Nanobody substitutions against an acyl carrier protein

The target is an acyl carrier protein from Pseudomonadota, or possibly one domain of it.

Target sequence: MDSAALKEKLIAVLGQIQADSGLECPPLTGATKPIENLPKFDSKVWPVATTILATETGATIPNDVNIFVDETTKLPRSIDEIAAFVCALLKKQSEKEAAAA

Starting nanobody (VHH) sequence: QVQLVESGGGLVRPGGSLRLSCAASGSTRGIVVMGWYRQAPGKQRELVARITRSGGTNYADSVKGRFTISRDNAKNAVYLQMNSLKPEDTAVYYCNAMVLGDDFYEYWGQGTQVTVSS

Predicted structure:
């Protein structure tokens, strides 16, 4: 799955979460930072969003990995950055599976 | 406010097949993910398979190619087709639902025993 397709899925997941929670969803772009720009997008919701995205993409996202915050810098990620991060996880996963075969 | 009831477990020989079913009732409109987990004696509960409302799926490595998760939105049901069963698949299998509304909720069924033995 390429980064553009993953970004589209991420946007759909975030929109679905806001709608299912009865919350407004501002226009979502690659520059949007979910933690900063989405109402009530807090740490209770991050695991649900991560689970849906991982399931939609086939990615394995470890429980100790935060896709919404860069833990080294403590800065929130934009949608573009999240998509790139998950895309990199998918590439590593695919490479490990090919090597183990 | 969601109840999950599993069925379809039982005893099967190695190489055999079983189909698990999970019916959801109650306030099911907010269900965003359903899935199957399993717990063998003395082990931690582990993910087997998940399916999203849009039909995306994810599987544990140990079951890929052998198990298939599917759903019927009209019946609010999820199924696990288990083929090529091995003794290592012996566990209590739990249905799980993630529900999103005003807050996040996770619900579990009571479990159904699957035993793979000669």
């Amino acid at each position: 799955m390429d980064s553009a397709a993953l970004k589209e899925k991420l946007i759909a997941v975030l929109g679905q979460i806001q709608a299912d929670s009865g919350l407004e969803c501002p226009p979502l772009t690659g520059a949007t930072k979910p933690i900063e720009n989405l109402p009530k997008f807090d740490s209770k919701v991050w695991p649900v969003a991560t689970t849906i995205l991982a399931t939609e993409t086939g990615a394995t996202i470890p429980n100790d990995v935060n896709i919404f915050v860069d833990e080294t810098t403590k800065l929130p990620r934009s949608i573009d950055e999240i998509a790139a991060f998950v895309c990199a996880l998918l590439k590593k996963q695919s490479e490990k599976e090919a090597a183990a075969a | 406010q969601v109840q999950l009831v599993e069925s379809g477990g039982g005893l099967v020989r190695p190489g055999g097949s079983l189909r698990l079913s999970c019916a959801a009732s109650g306030s099911t409109r907010g269900i965003v993910v359903m899935g199957w987990y399993r717990q063998a004696p003395g082990k931690q509960r582990e993910l087997v398979a998940r399916i999203t409302r849009s039909g995306g799926t994810n599987y544990a490595d140990s079951v890929k190619g052998r198990f298939t998760i599917s759903r019927d939105n009209a019946k609010n049901a999820v199924y696990l087709q288990m083929n090529s069963l091995k003794p290592e698949d012996t566990a209590v299998y739990y249905c799980n639902a993630m529900v999103l509304g005003d807050d996040f909720y996770e619900y579990w069924g009571q479990g159904t025993q699957v035993t793979v033995s000669s």

The site on the target is mostly helical. It takes in Q16, I17, D20 and S21, a stretch from K44 to E56, the loop from G58 to T60, and Q93 and E97 near the C-terminus. Numbering is sequential along each chain and follows no antibody scheme. All structures and outcomes here are computed predictions, and none has been measured.

In the starting nanobody, CDR1 rests on target T51 and I52. CDR2 lies along target T55 and E56 and reaches D20, while CDR3 meets target I17, S21 and V48. Each round is compared with the baseline, the best design so far, and its substitutions are carried forward only if they improve on it.

Round 1 combines V33P in CDR1 with G101Q in CDR3, and the pair comes out far behind in the prediction. In the baseline, binder V33 rests against target T51 and the backbone of binder G101 hydrogen-bonds to target S21. The variant cannot be placed reliably on the target, so there are no new contacts to compare. Adding a proline and removing a glycine both restrict the backbone, and either could distort a binding loop.

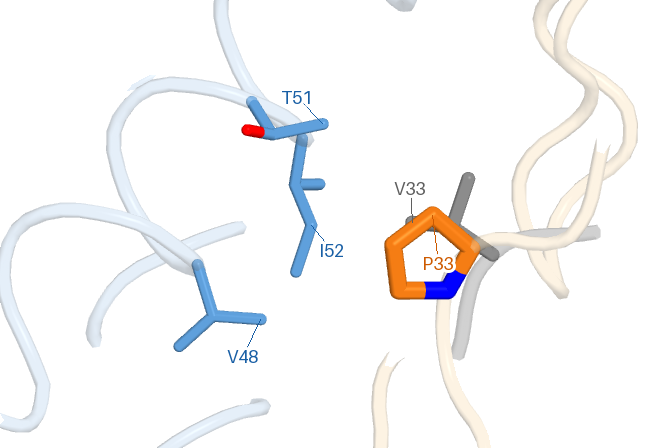
V33P beside target V48, T51 and I52, with the old side chain in gray, the new one in orange and target residues in blue. These views use one predicted model apiece and draw its polar contacts as dashes; only those that persist from model to model count as bonds in the text.

Round 2 makes the substitution L100I in CDR3, and predicted affinity increases. Leucine lies against target I17 alone, whereas isoleucine reaches I17, D20, S21 and V48. The two are equal in size, so the gain probably comes from shape: branching closer to the backbone seems to suit the space between these two helical stretches. L100I joins the baseline.

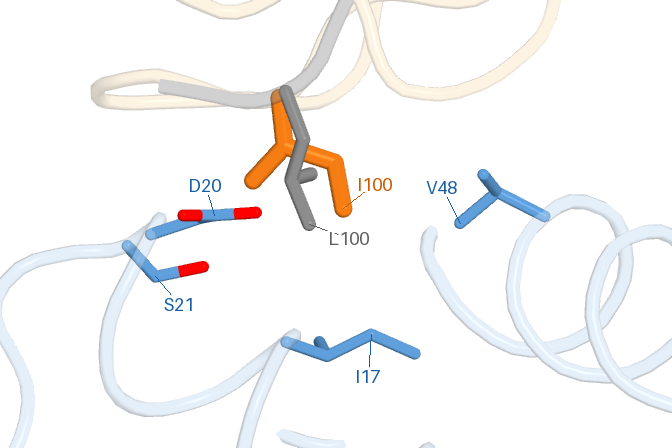
L100I with target I17, D20, S21 and V48.

Round 3 tries S54K in CDR2 and finishes about level with the baseline. The serine's hydrogen bond to target E56 disappears, and the lysine only grazes target A12, Q16 and E56. It forms no salt bridge despite the acid nearby, and the lost bond appears dispensable. The binder keeps S54.

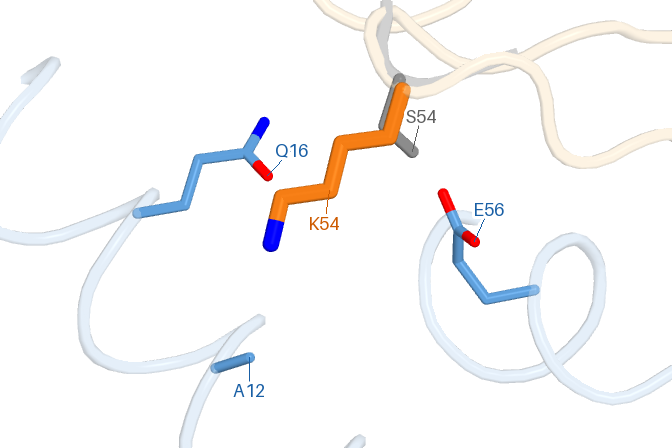
S54K near target A12, Q16 and E56.

Round 4 pairs R53D in CDR2 with I100M in CDR3, and predicted affinity decreases sharply. Beforehand, binder R53 forms a salt bridge with target D20, and binder I100 sits among target I17, D20, S21 and V48. Afterward, no dependable binding arrangement emerges. An aspartate could repel D20, and a flexible methionine could fit less snugly, but the two effects cannot be separated.

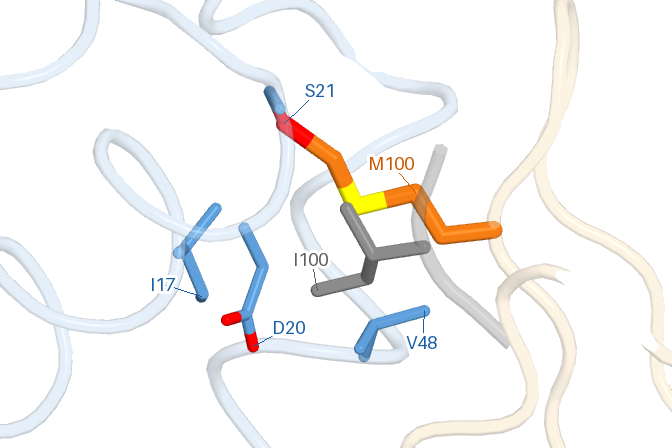
I100M with target I17, D20, S21 and V48.

In round 5, N58R in CDR2 leaves predicted affinity essentially unchanged. Like the baseline asparagine, arginine leans on target T55, and it adds hydrogen bonds to target T60 and the backbone of A59. Elsewhere, binder V33 and R50 gain packing, and binder D61 no longer sits close to the like-charged target E97. These contacts do not explain the lack of benefit, and the substitution is set aside.

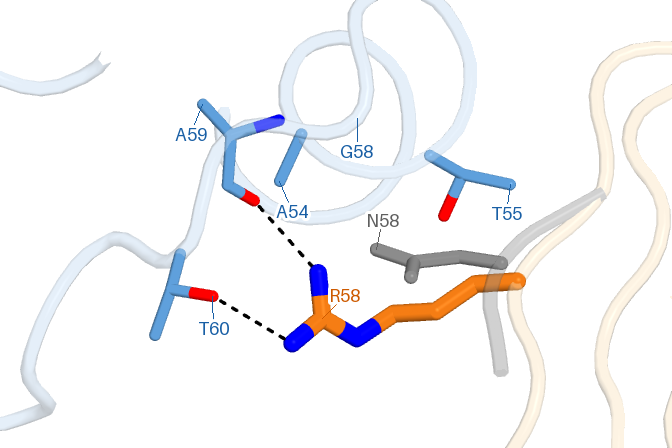
N58R with target A54, T55, G58, A59 and T60.

Round 6 introduces D103E in CDR3, which is neither superior nor inferior by the score. Both acids make only glancing contact with target K44, so the extra methylene seems to offer nothing. The baseline retains D103.

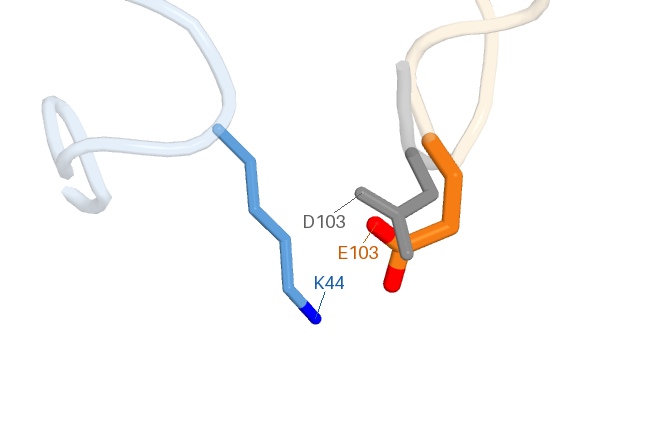
D103E beside target K44.

Round 7 puts R50L in CDR2 together with G101Y in CDR3, and the result is inferior by the score. Binder R50 lies against target T51, while the shorter leucine hardly reaches T51 or T55. At binder position 101, tyrosine only skims target D20 and S21, as glycine does in this baseline. New contacts from binder V33 to target I52 and from binder N58 to the target A54 backbone do not compensate. The cost may lie in lost packing, lost glycine flexibility or both.

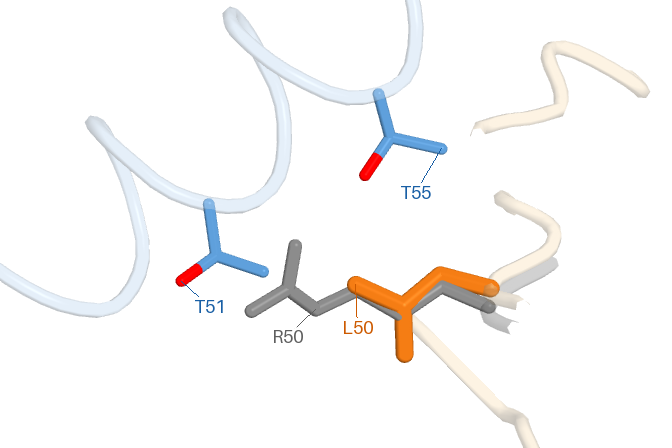
R50L near target T51 and T55.

With T52S in CDR2, round 8 comes out ahead in the prediction. Threonine presses against target I52, T55 and E56 and hydrogen-bonds to E56. Serine keeps that bond and the T55 contact. Nearby, binder T57 gains a backbone-to-backbone hydrogen bond with target T55, binder N58 trades its T55 packing for a bond to the target A54 backbone, and binder V33 meets target I52. Removing a methyl group plausibly lets CDR2 settle against the end of the helix. T52S is carried forward alongside L100I.

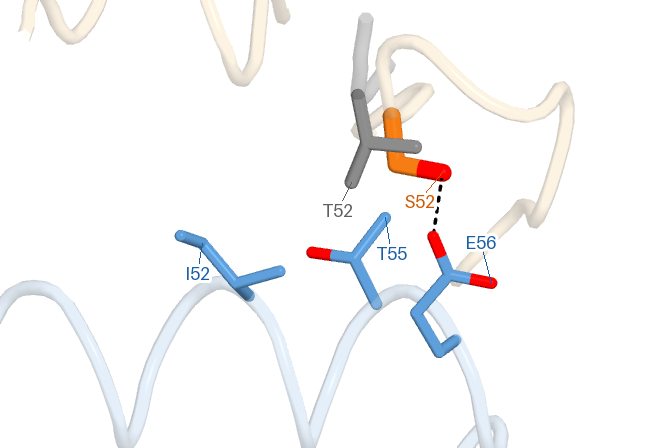
T52S with target I52, T55 and E56.

Round 9 tests F104I in CDR3, and predicted affinity holds about steady. The phenylalanine covers target K44, V45 and V48, while isoleucine covers just the two valines. This hydrophobic patch apparently does not require an aromatic ring, though F104 stays in the baseline.

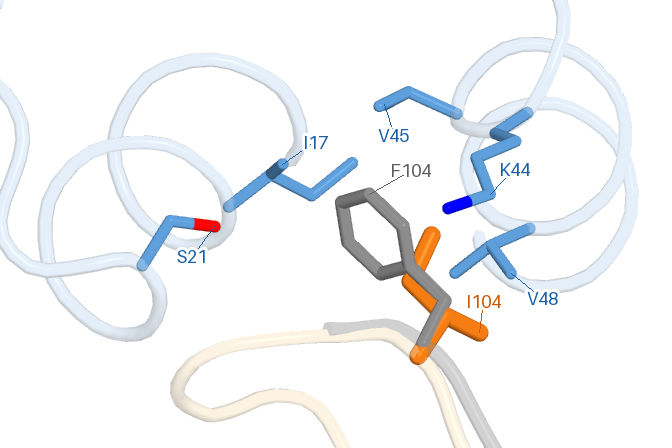
F104I with target I17, S21, K44, V45 and V48.

In round 10, R53Y in CDR2 comes out behind in the prediction. The arginine's salt bridge to target D20 is lost, and tyrosine finds no consistent partner. As this is the only substitution, it suggests that the position needs a positive charge with enough reach, which bulk cannot replace.

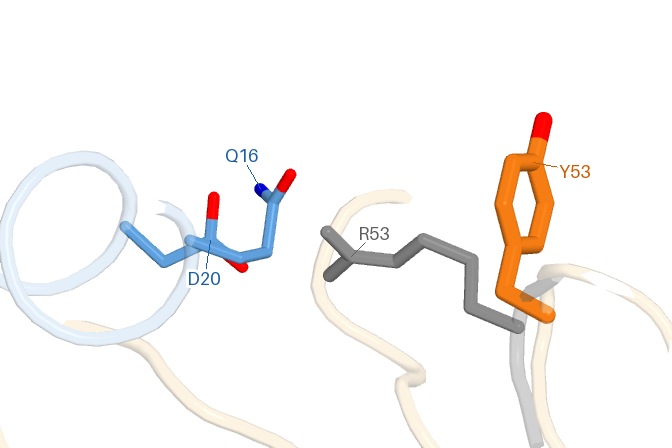
R53Y near target Q16 and D20.

Round 11 makes T57K in CDR2 and roughly ties with the baseline. Either residue bonds through its backbone to the backbone of target T55, which may be why the side chain matters little. Binder N58 loses its bond to target A54 at no evident cost. The binder keeps T57.

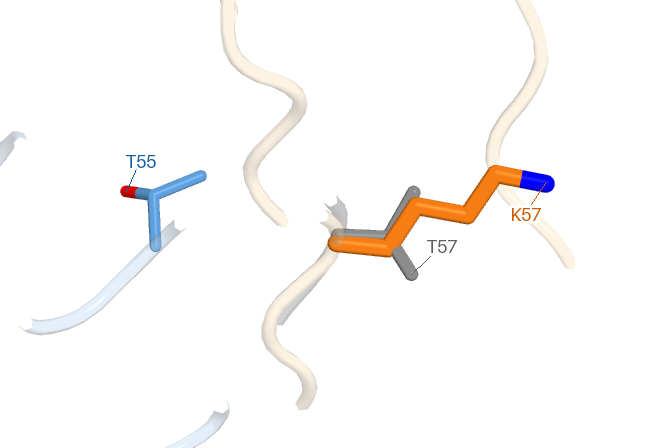
T57K beside target T55.

Round 12 combines V33I in CDR1 with S52T in CDR2 and is far inferior by the score. Isoleucine touches target T51 and I52, just as valine does. Threonine regains its packing against target I52 and E56, and binder N58 returns to target T55. However, three hydrogen bonds vanish: those from binder R50 and T57 to target T55, and that from binder N58 to target A54. This largely reverses round 8 and fits the idea of an obstructive methyl group, although the added bulk of V33I may also contribute.

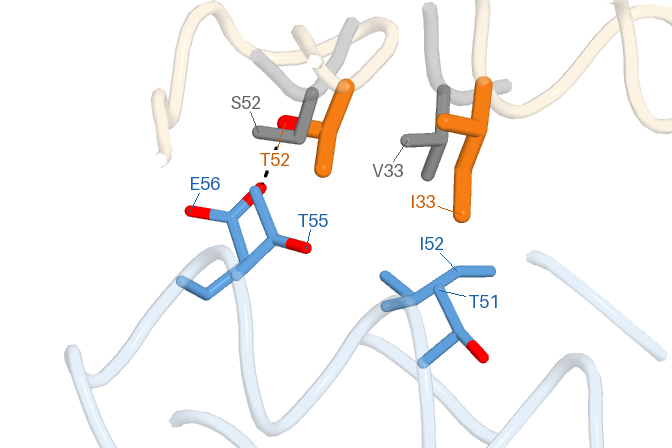
S52T and V33I with target T51, I52, T55 and E56.

Round 13 brings in R53N in CDR2 and F104M in CDR3, and predicted affinity decreases. Asparagine gives up the salt bridge to target D20 and merely brushes Q16. Methionine makes no lasting contact where phenylalanine covered target K44, V45 and V48. The missing salt bridge echoes round 10, but either loss could matter here.

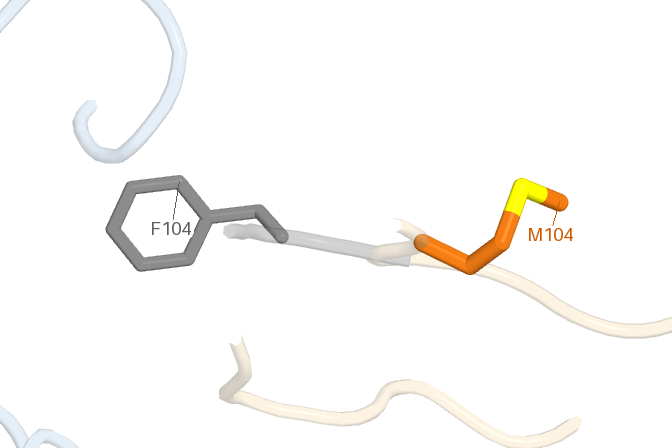
F104M, with the old binder laid onto the new pose and no target residue near enough to draw.

In round 14, S52V in CDR2 is inferior by the score. Valine rests on target I52 and T55 but has no hydroxyl to continue the serine's bond to E56. Binder T57 and N58 also lose their bonds to the backbone of target T55 and A54, and N58 shifts its packing from target G58 to T55. Valine and threonine both lack these two backbone bonds, which points to a branched side chain being a poor fit here.

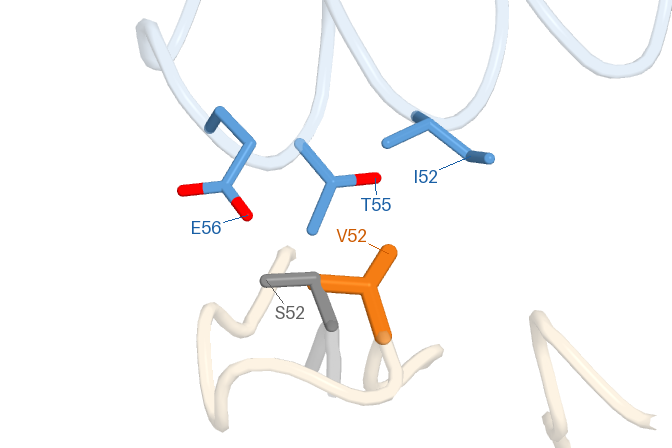
S52V with target I52, T55 and E56.

Round 15 applies I100L in CDR3, and predicted affinity decreases by a large margin. Leucine again touches only target I17, giving up D20, S21 and V48, and binder F104 loses contact with target K44. The preference for isoleucine seen in round 2 therefore holds with serine at binder position 52.

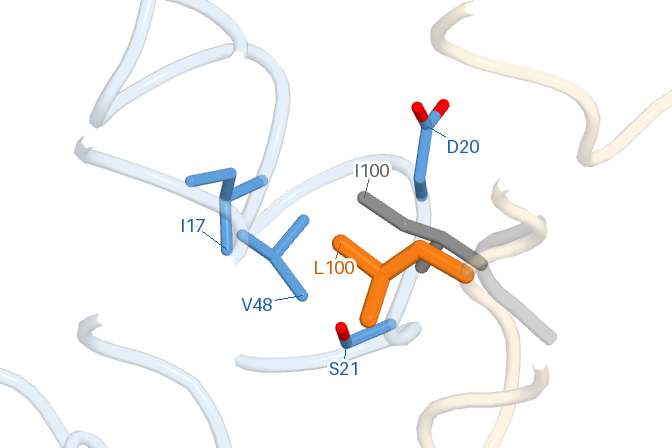
I100L with target I17, D20, S21 and V48.

Round 16 joins N58Q in CDR2 with M98L in CDR3, and the pair comes out ahead in the prediction. Glutamine preserves the contact with target G58 and the bond to the A59 backbone, and it lies against A54 where asparagine hydrogen-bonded to it. Leucine covers target V48 and T51 as methionine did, while binder R50 loses its packing against T51. The longer amide may fit the loop better, or the less flexible leucine may pack at lower cost, but neither is tested alone. Both enter the baseline.

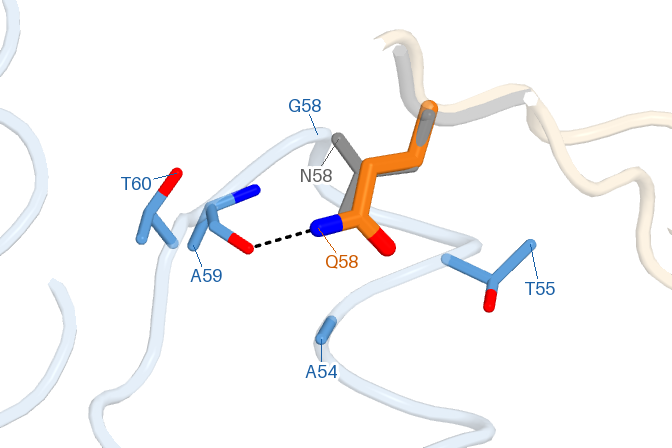
N58Q with target A54, T55, G58, A59 and T60.

The best design overall carries T52S, N58Q, M98L and L100I. It comes out far ahead of the starting nanobody in the prediction, and its interface is modelled with confidence.

Final sequence: QVQLVESGGGLVRPGGSLRLSCAASGSTRGIVVMGWYRQAPGKQRELVARISRSGGTQYADSVKGRFTISRDNAKNAVYLQMNSLKPEDTAVYYCNALVIGDDFYEYWGQGTQVTVSS

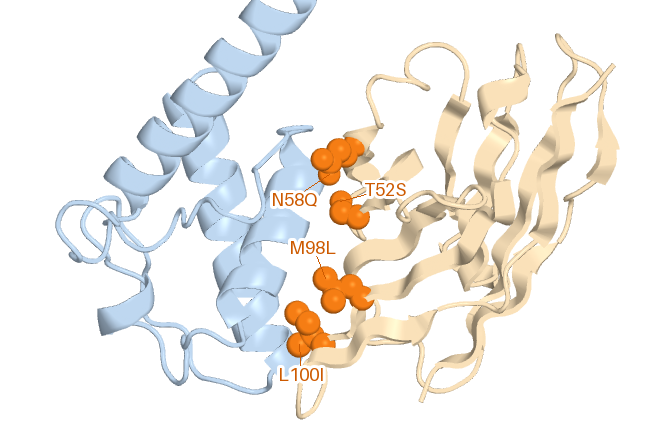
The whole final complex, with the target in pale blue, the binder in pale orange and side chains that differ from the start as orange spheres.

Against this target, the predictions most clearly favor three binder residues. Isoleucine at 100 spans target I17, D20, S21 and V48, and arginine at 53 pairs with target D20. A small, unbranched serine at 52 bonds to target E56 and appears to let the CDR2 backbone meet target T55. Glutamine at binder 58, against the target loop, and leucine at binder 98, over target V48 and T51, are favored as a pair. Binder 104 accepts phenylalanine or isoleucine over target V45 and V48, and the substitutions tried at binder 54, 57 and 103 make little difference.

The predictions argue against leucine at binder 100, threonine or valine at 52, and removing the positive charge at 53. Binder V33, R50 and G101 are best left alone, and methionine is best avoided at 100 and 104, though that evidence comes only from paired substitutions. Overall, the modelled site rewards small adjustments in side-chain shape more than added charge or bulk.